Designing a minibinder against a bacterial RidA family protein

The site on this bacterial RidA family protein mixes aromatic and aliphatic side chains with charges of both signs and exposed backbone. A binder has to cover the oily parts while offering the polar groups something in exchange for the water they lose.

Target sequence: MSRLTHISAPAGVSPATQYTHVVMGTGRFVAISGQLPLDKEGNLVGEGDPAAQARQVFDNLWHCLVAAGGSFRDVVKLTYFVTDMAYMPAIRSARDTYLDPARLPAASAVQVSALVSPQCLMEIEAYAVL

Starting design, a helical minibinder of 80 residues: NPVFEAMTREEKIDNIALNIEQLKFYLKELAKTKAKREKYKKANGGKMDKKMKDLNASVSIAQRLIAATADPIIELIDLL

All structures and binding effects here are computed, not measured. Each variant is compared with the baseline, the best design so far, and its swaps are kept only if it improves on that design.

1. Q: Is predicted binding preserved, improved or reduced following F4I+N15M+L65A? A: Greatly reduced, and the variant cannot be placed reliably on the target. In the baseline, binder Phe4 grazes target Gly69, binder Asn15 rests on target Met1, and binder Leu65 lies against target Trp62 and Tyr98. Shortening the leucine plausibly uncovers those rings, but the three swaps cannot be judged separately.

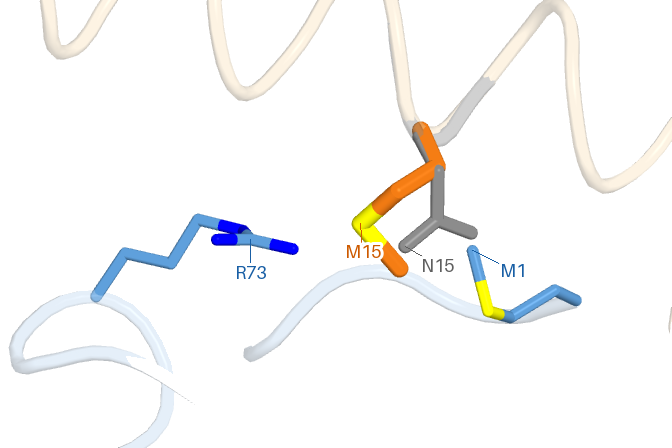
N15M, laid onto the earlier design's pose, with the old side chain in gray, the new one in orange, and target Met1 and Arg73 in blue. Dashes in these pictures mark polar contacts in a single prediction; only those that persist from model to model count as bonds in the text.

2. Q: Is the predicted effect of A68L on binding an increase, a decrease or no change? A: A decrease. Binder residue 68 meets target Trp62 as either alanine or leucine. Binder Asn1 gains a hydrogen bond to the backbone of target Val66, but binder Arg64 loses contact with the tryptophan, suggesting that the bulkier leucine crowds this spot.

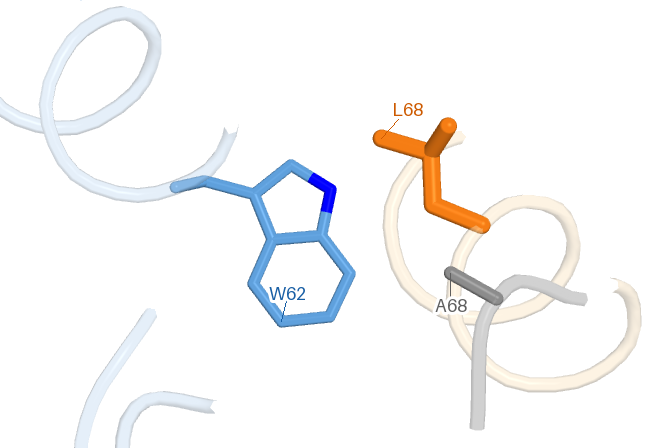
A68L beside target Trp62.

3. Q: Compared with the baseline, does N15R+S58N have improved predicted binding? A: Yes, it improves, and both swaps are kept. Binder residue 15 trades contact with target Met1 for a salt bridge to target Asp74, despite the like charge of target Arg3 nearby. Binder Asn58, like the serine before it, only skims the surface, while binder Glu21 now meets target Arg73. The salt bridge is a plausible contributor, though neither swap is tested alone.

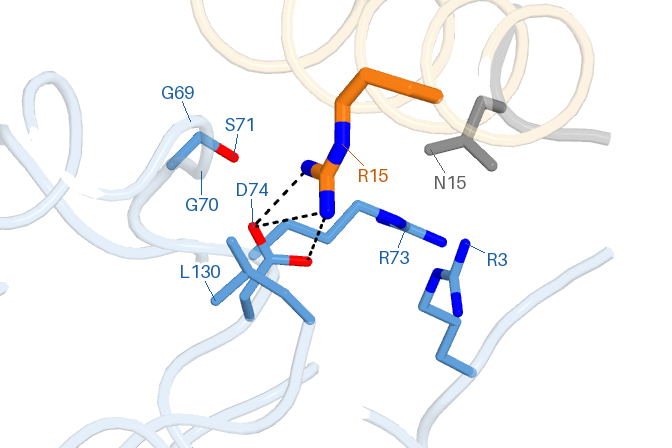
N15R among target residues including Arg3, Arg73 and Asp74.

4. Q: Is the V3Q+Q22T variant predicted to bind less well than the baseline? A: No, about as well, so the baseline stands. Binder Gln3 keeps valine's contact with target Ala68 and adds a hydrogen bond to target Arg28, and binder Asn1 bonds to target Val66. Binder Thr22 still touches target Arg73 but lacks glutamine's bond to its backbone, and binder Glu21 leaves that arginine. Gains and losses may cancel.

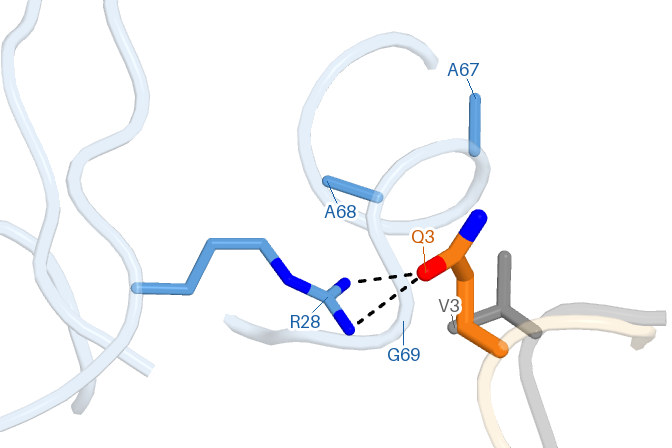
V3Q with target Arg28, Ala67, Ala68 and Gly69.

5. Q: Will D14E let the binder engage the target more strongly in the prediction? A: No, about as strongly, and the swap is dropped. Binder Asp14, on helix 2, hardly reaches target Arg3. The longer glutamate forms a salt bridge with it and also touches target Met1. Such a pair may gain little over staying hydrated.

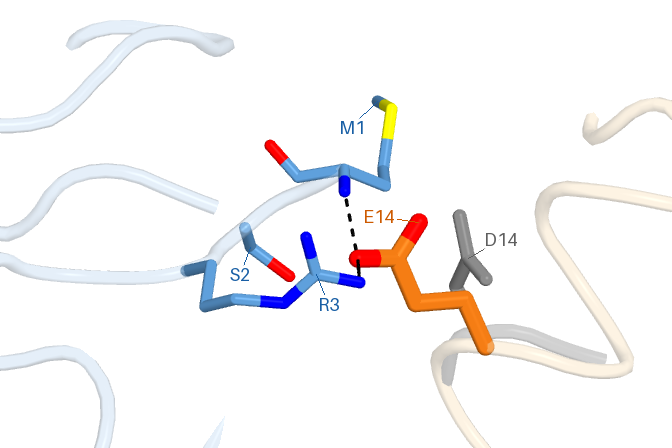
D14E with target Met1, Ser2 and Arg3.

6. Q: Would F4M+Y26F+A57N likely compromise the binder's modelled hold? A: Yes, severely, and no dependable complex emerges. In the baseline, binder Phe4 sits on target Gly69, binder Ala57 sits on target Arg55, and binder Tyr26 both lies against target Tyr98 and hydrogen-bonds to its backbone. Phenylalanine lacks the hydroxyl for that bond, although either other swap could share the blame.

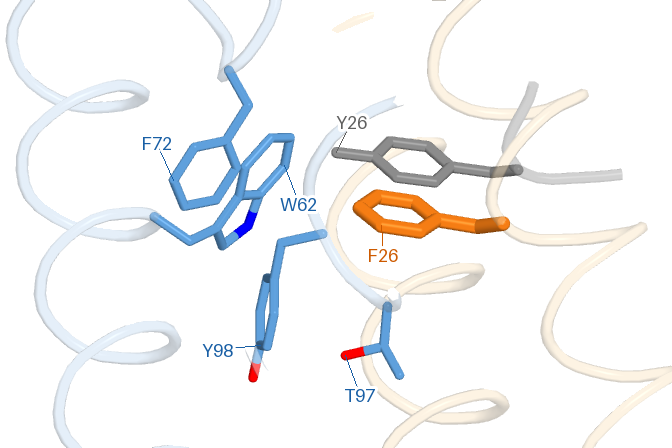
Y26F with target Trp62, Phe72, Thr97 and Tyr98.

7. Q: Following A68G, is computed binding preserved, improved or reduced? A: Improved, and Gly68 joins the baseline. Without its methyl group, this helix 3 position only brushes target Trp62, and binder Asn1 gains a hydrogen bond to the backbone of target Val66. Taken with A68L, this suggests that less bulk here lets the binder settle better.

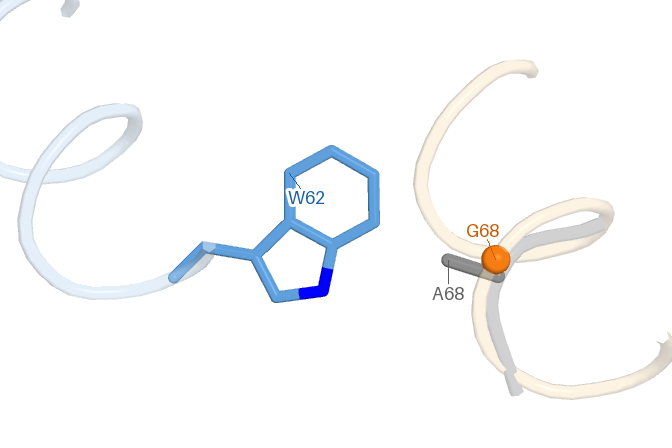
A68G beside target Trp62.

8. Q: Should predicted binding with E5K+D14E be classed as increased, decreased or unchanged? A: Essentially unchanged, so neither swap is kept. Binder residue 5, on helix 1, makes no lasting contact with either charge. Binder Asp14 already forms a salt bridge with target Arg3 in this baseline, so glutamate adds only some packing against it.

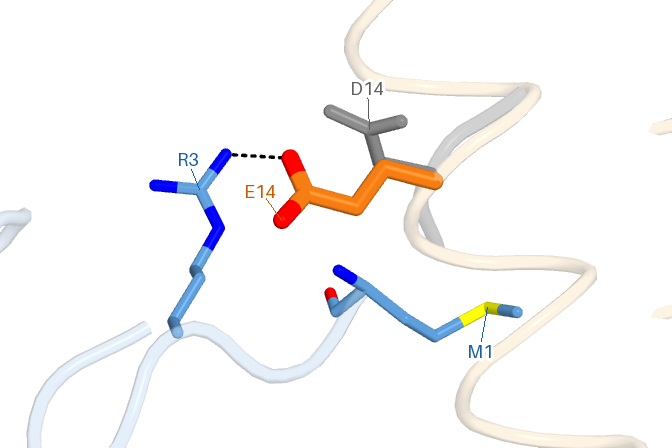
D14E with target Met1 and Arg3.

9. Q: Does the F25Y+D54E version improve on the baseline's predicted binding? A: No, it declines. Binder Tyr25 keeps phenylalanine's seat on target Leu99, Asp100 and Pro101 and adds hydrogen bonds to the target backbone at Asp96 and Leu99. However, binder Glu54 loses aspartate's salt bridge to target Arg55 while staying near the negative target Asp49. Binder Lys50 also parts from that aspartate, and binder Asn1 from target Val66. These losses may outweigh the new bonds.

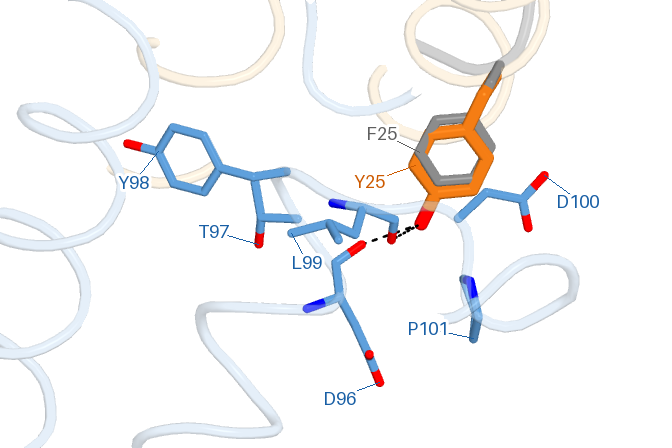
F25Y with the target stretch from Asp96 to Pro101.

10. Q: Is E29R+T33L+I61V expected to bind less well than the baseline? A: No, better, and all three swaps carry forward. Binder Glu29 only grazes target Asp96 and Thr97, whereas arginine lies against both and hydrogen-bonds to the aspartate's backbone. A positive charge probably suits this acidic neighbourhood. Binder Leu33 just reaches target Thr97, which binder Leu65 now contacts too. The smaller binder Val61 gives up target Arg55 but keeps target Thr97 and Tyr98, and binder Gln22 leaves target Arg73. No single swap can be credited.

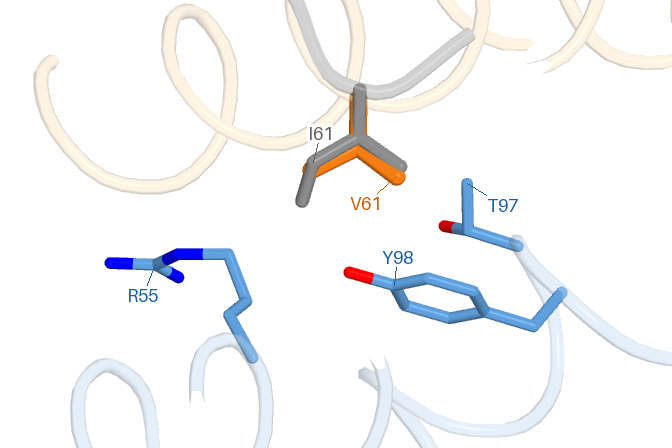
I61V with target Arg55, Thr97 and Tyr98.

11. Q: Will E21S+R29P make the modelled binder engage more strongly? A: No, far less strongly. Binder Ser21 hydrogen-bonds to target Arg73 in place of glutamate's packing, but binder Pro29 loses arginine's contacts with target Asp96 and Thr97. Binder Asp14 also lets go of target Met1. Proline has no backbone amide hydrogen and may distort helix 2, though its effect is not isolated.

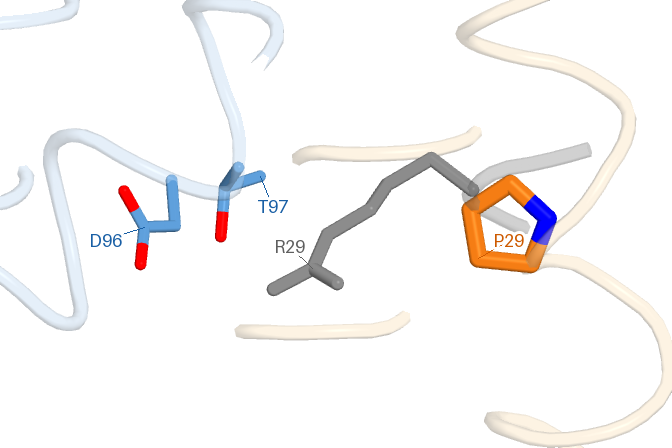
R29P with target Asp96 and Thr97.

12. Q: Would D14E likely compromise the present baseline's predicted hold? A: Unlikely; it stays about the same, and aspartate remains. Binder Asp14 here touches target Met1 and bonds to its backbone, while glutamate instead forms a salt bridge with target Arg3. The two arrangements appear to be of similar worth.

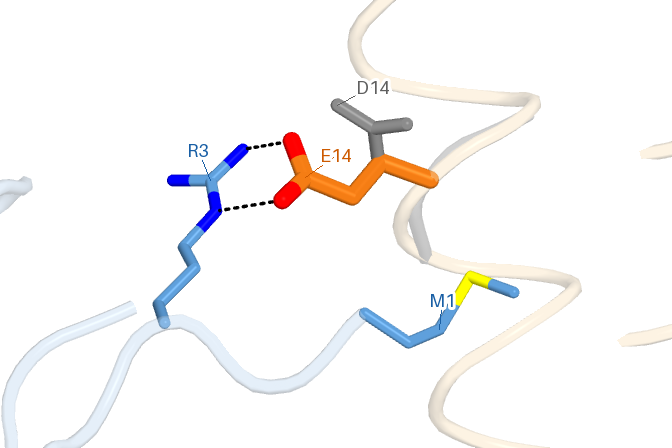
D14E near target Met1 and Arg3.

13. Q: Is predicted binding preserved, improved or reduced by V61H+L65Y? A: Sharply reduced. Binder residue 61 moves from target Thr97 and Tyr98 to target Arg55. Binder Tyr65 gains a hydrogen bond to target Asp59 but loses target Thr97. On helix 2, binder Phe25 leaves target Pro101, and binder Tyr26 loses its bond to the backbone of target Tyr98. The rings may be too large for this space, displacing their neighbours.

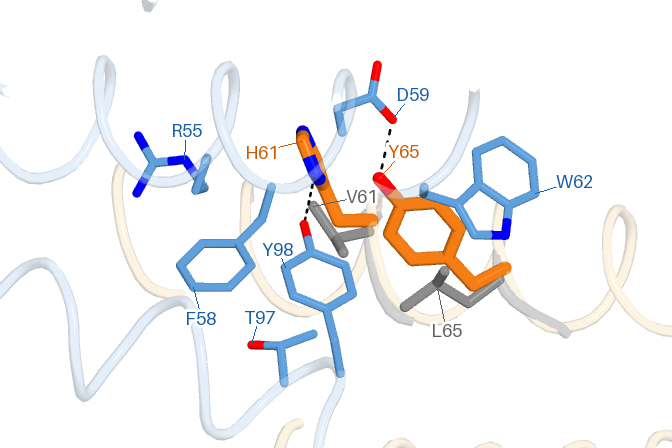
V61H+L65Y with target residues including Arg55, Asp59, Trp62 and Tyr98.

14. Q: Does V61L+L65I leave computed binding increased, decreased or unchanged? A: Greatly decreased. Binder Leu61 keeps target Tyr98 but exchanges target Thr97 for Arg55. Binder Ile65 also keeps that tyrosine, but loses target Trp62 and Thr97. Farther off, binder Asn1 and Glu21 lose contacts too. Both new side chains are hydrophobic, so this patch seems sensitive to their length and branching.

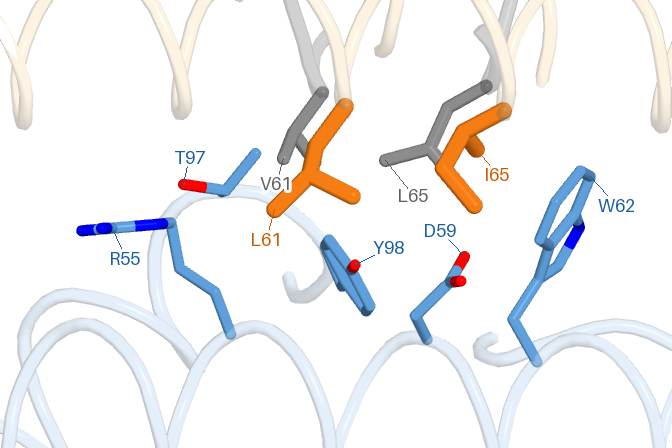
V61L+L65I with target Arg55, Asp59, Trp62, Thr97 and Tyr98.

15. Q: Relative to the baseline, has F25A+R64L+L65A improved predicted binding? A: No, it has declined steeply, leaving no trustworthy bound arrangement. The swaps remove the binder's ring on target Leu99, Asp100 and Pro101, its charge paired with target Asp59, and its leucine on target Trp62, Thr97 and Tyr98. Together that is probably too much interface to lose, though each share is unknown.

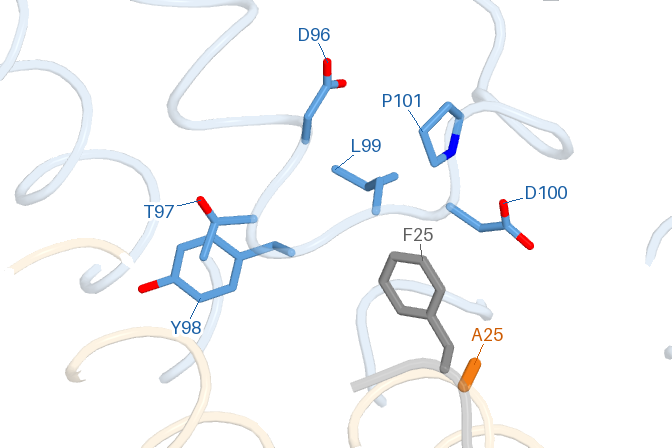
F25A with target residues Asp96 through Pro101.

16. Q: Does V59I+P72A bind less well than the baseline in the prediction? A: No, better, and it becomes the baseline. Neither helix 3 position has a lasting target contact before or after, so direct contacts do not explain the gain. Elsewhere, binder Val3 reaches target Gly69 and binder Arg29 hydrogen-bonds to target Thr97, while binder Asp14 loses its bond to target Met1. Replacing proline might steady the helix, but the swaps are not separated.

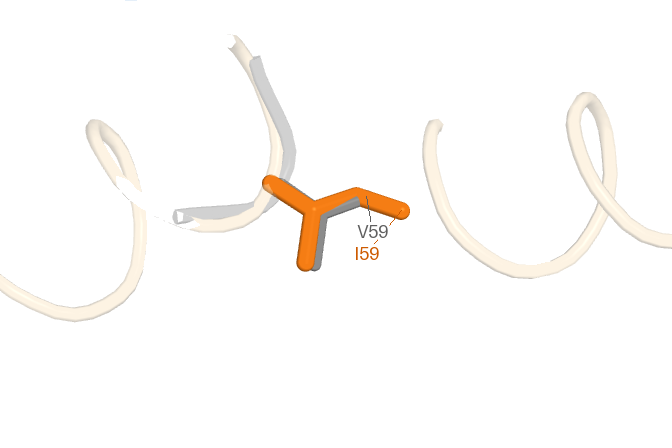
V59I, with no target residue near enough to be drawn.

17. Q: Will L18V strengthen the binder's predicted engagement? A: No, it is about as strong, and leucine stays. Binder Leu18, on helix 2, lies against target Arg3 and Arg73, whereas the shorter valine reaches only the latter. The lost contact apparently contributes little.

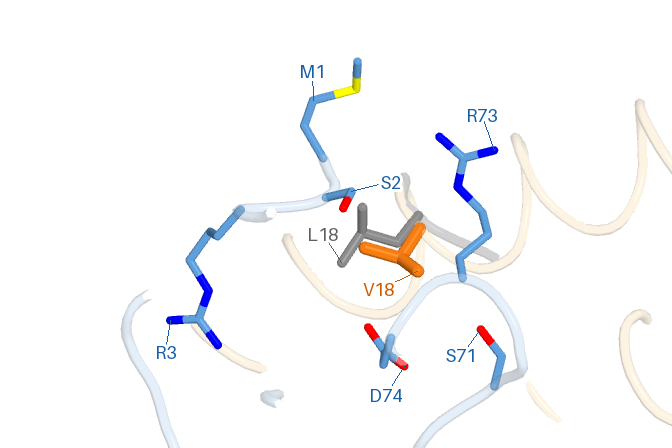
L18V among target residues including Arg3, Arg73 and Asp74.

18. Q: Would F4E+R15Q+F25M likely compromise the computed hold on the target? A: Yes, greatly. Binder Glu4 loses phenylalanine's contact with target Gly69. Binder Gln15 hydrogen-bonds to target Arg3 but lacks arginine's salt bridge to target Asp74. Binder Met25 touches target Asp100 without reaching Leu99 or Pro101 on either side, perhaps because a flexible chain covers the loop less fully than a ring. Any of these losses could matter.

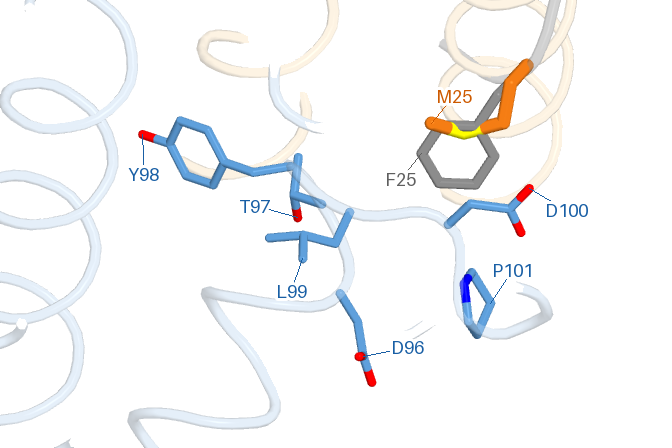
F25M with the target segment from Asp96 to Pro101.

19. Q: Is modelled binding preserved, improved or reduced following L65Y+G68N? A: Much reduced. Binder Tyr65 again bonds to target Asp59 and loses target Thr97, while binder Asn68 rests against target Trp62, which glycine only brushes. Binder Leu18 leaves target Arg73, and binder Tyr26 loses its bond to the backbone of target Tyr98. Crowding fits the earlier results at both positions, so neither swap can be singled out.

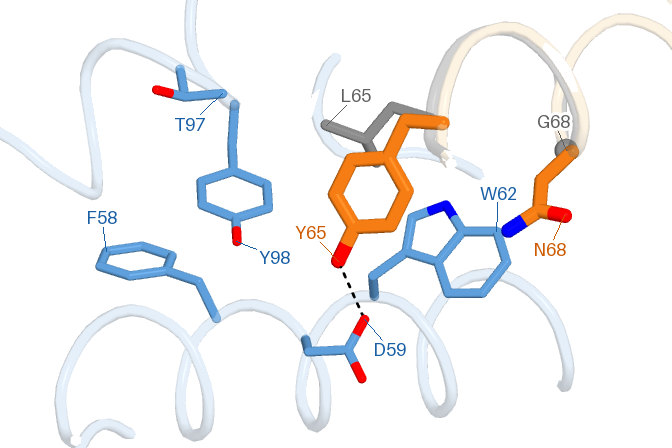
L65Y+G68N with target Phe58, Asp59, Trp62, Thr97 and Tyr98.

The best design overall is variant 16, which carries N15R+E29R+T33L+S58N+V59I+I61V+A68G+P72A. It is predicted to bind far better than the start, and its interface is modelled with confidence.

Final sequence: NPVFEAMTREEKIDRIALNIEQLKFYLKRLAKLKAKREKYKKANGGKMDKKMKDLNANISVAQRLIAGTADAIIELIDLL

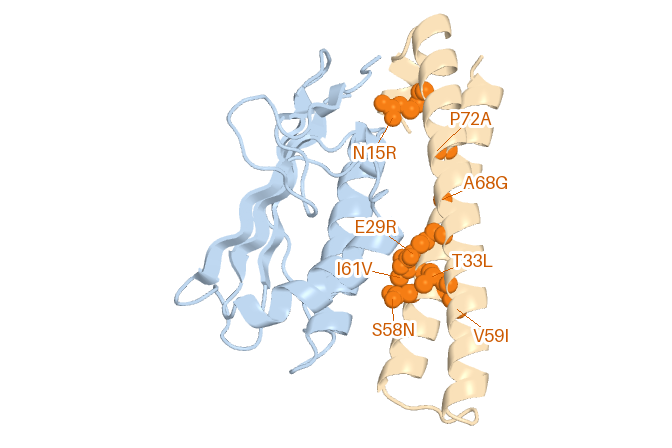
The whole final complex, with the target in pale blue, the binder in pale orange and the side chains that differ from the start as orange spheres.

The predictions favor a close aliphatic fit against target Trp62, Thr97 and Tyr98, supplied by binder Val61 and Leu65, with minimal bulk at binder position 68. Glycine there is the only gain traced to a single swap. Alongside, they favor aromatic side chains: binder Phe25 across the target's Leu99 to Pro101 loop, and binder Tyr26 hydrogen-bonded to the backbone of target Tyr98.

Around that centre, the favored design matches charges. Binder Arg15, Lys50, Asp54 and Arg64 pair with target Asp74, Asp49, Arg55 and Asp59 respectively, and binder Arg29 bonds to target Thr97 and the backbone of target Asp96. Binder positions 3, 5, 14, 18 and 22 appear tolerant of the swaps tried.

The predictions argue against added bulk near target Trp62, against shrinking, enlarging or rebranching binder Leu65, against removing the ring at binder position 25 or the hydroxyl at 26, and against proline at binder position 29, although most of this evidence comes from combined swaps. They favor keeping the central fit and its salt bridges over adding hydrogen bonds at their expense.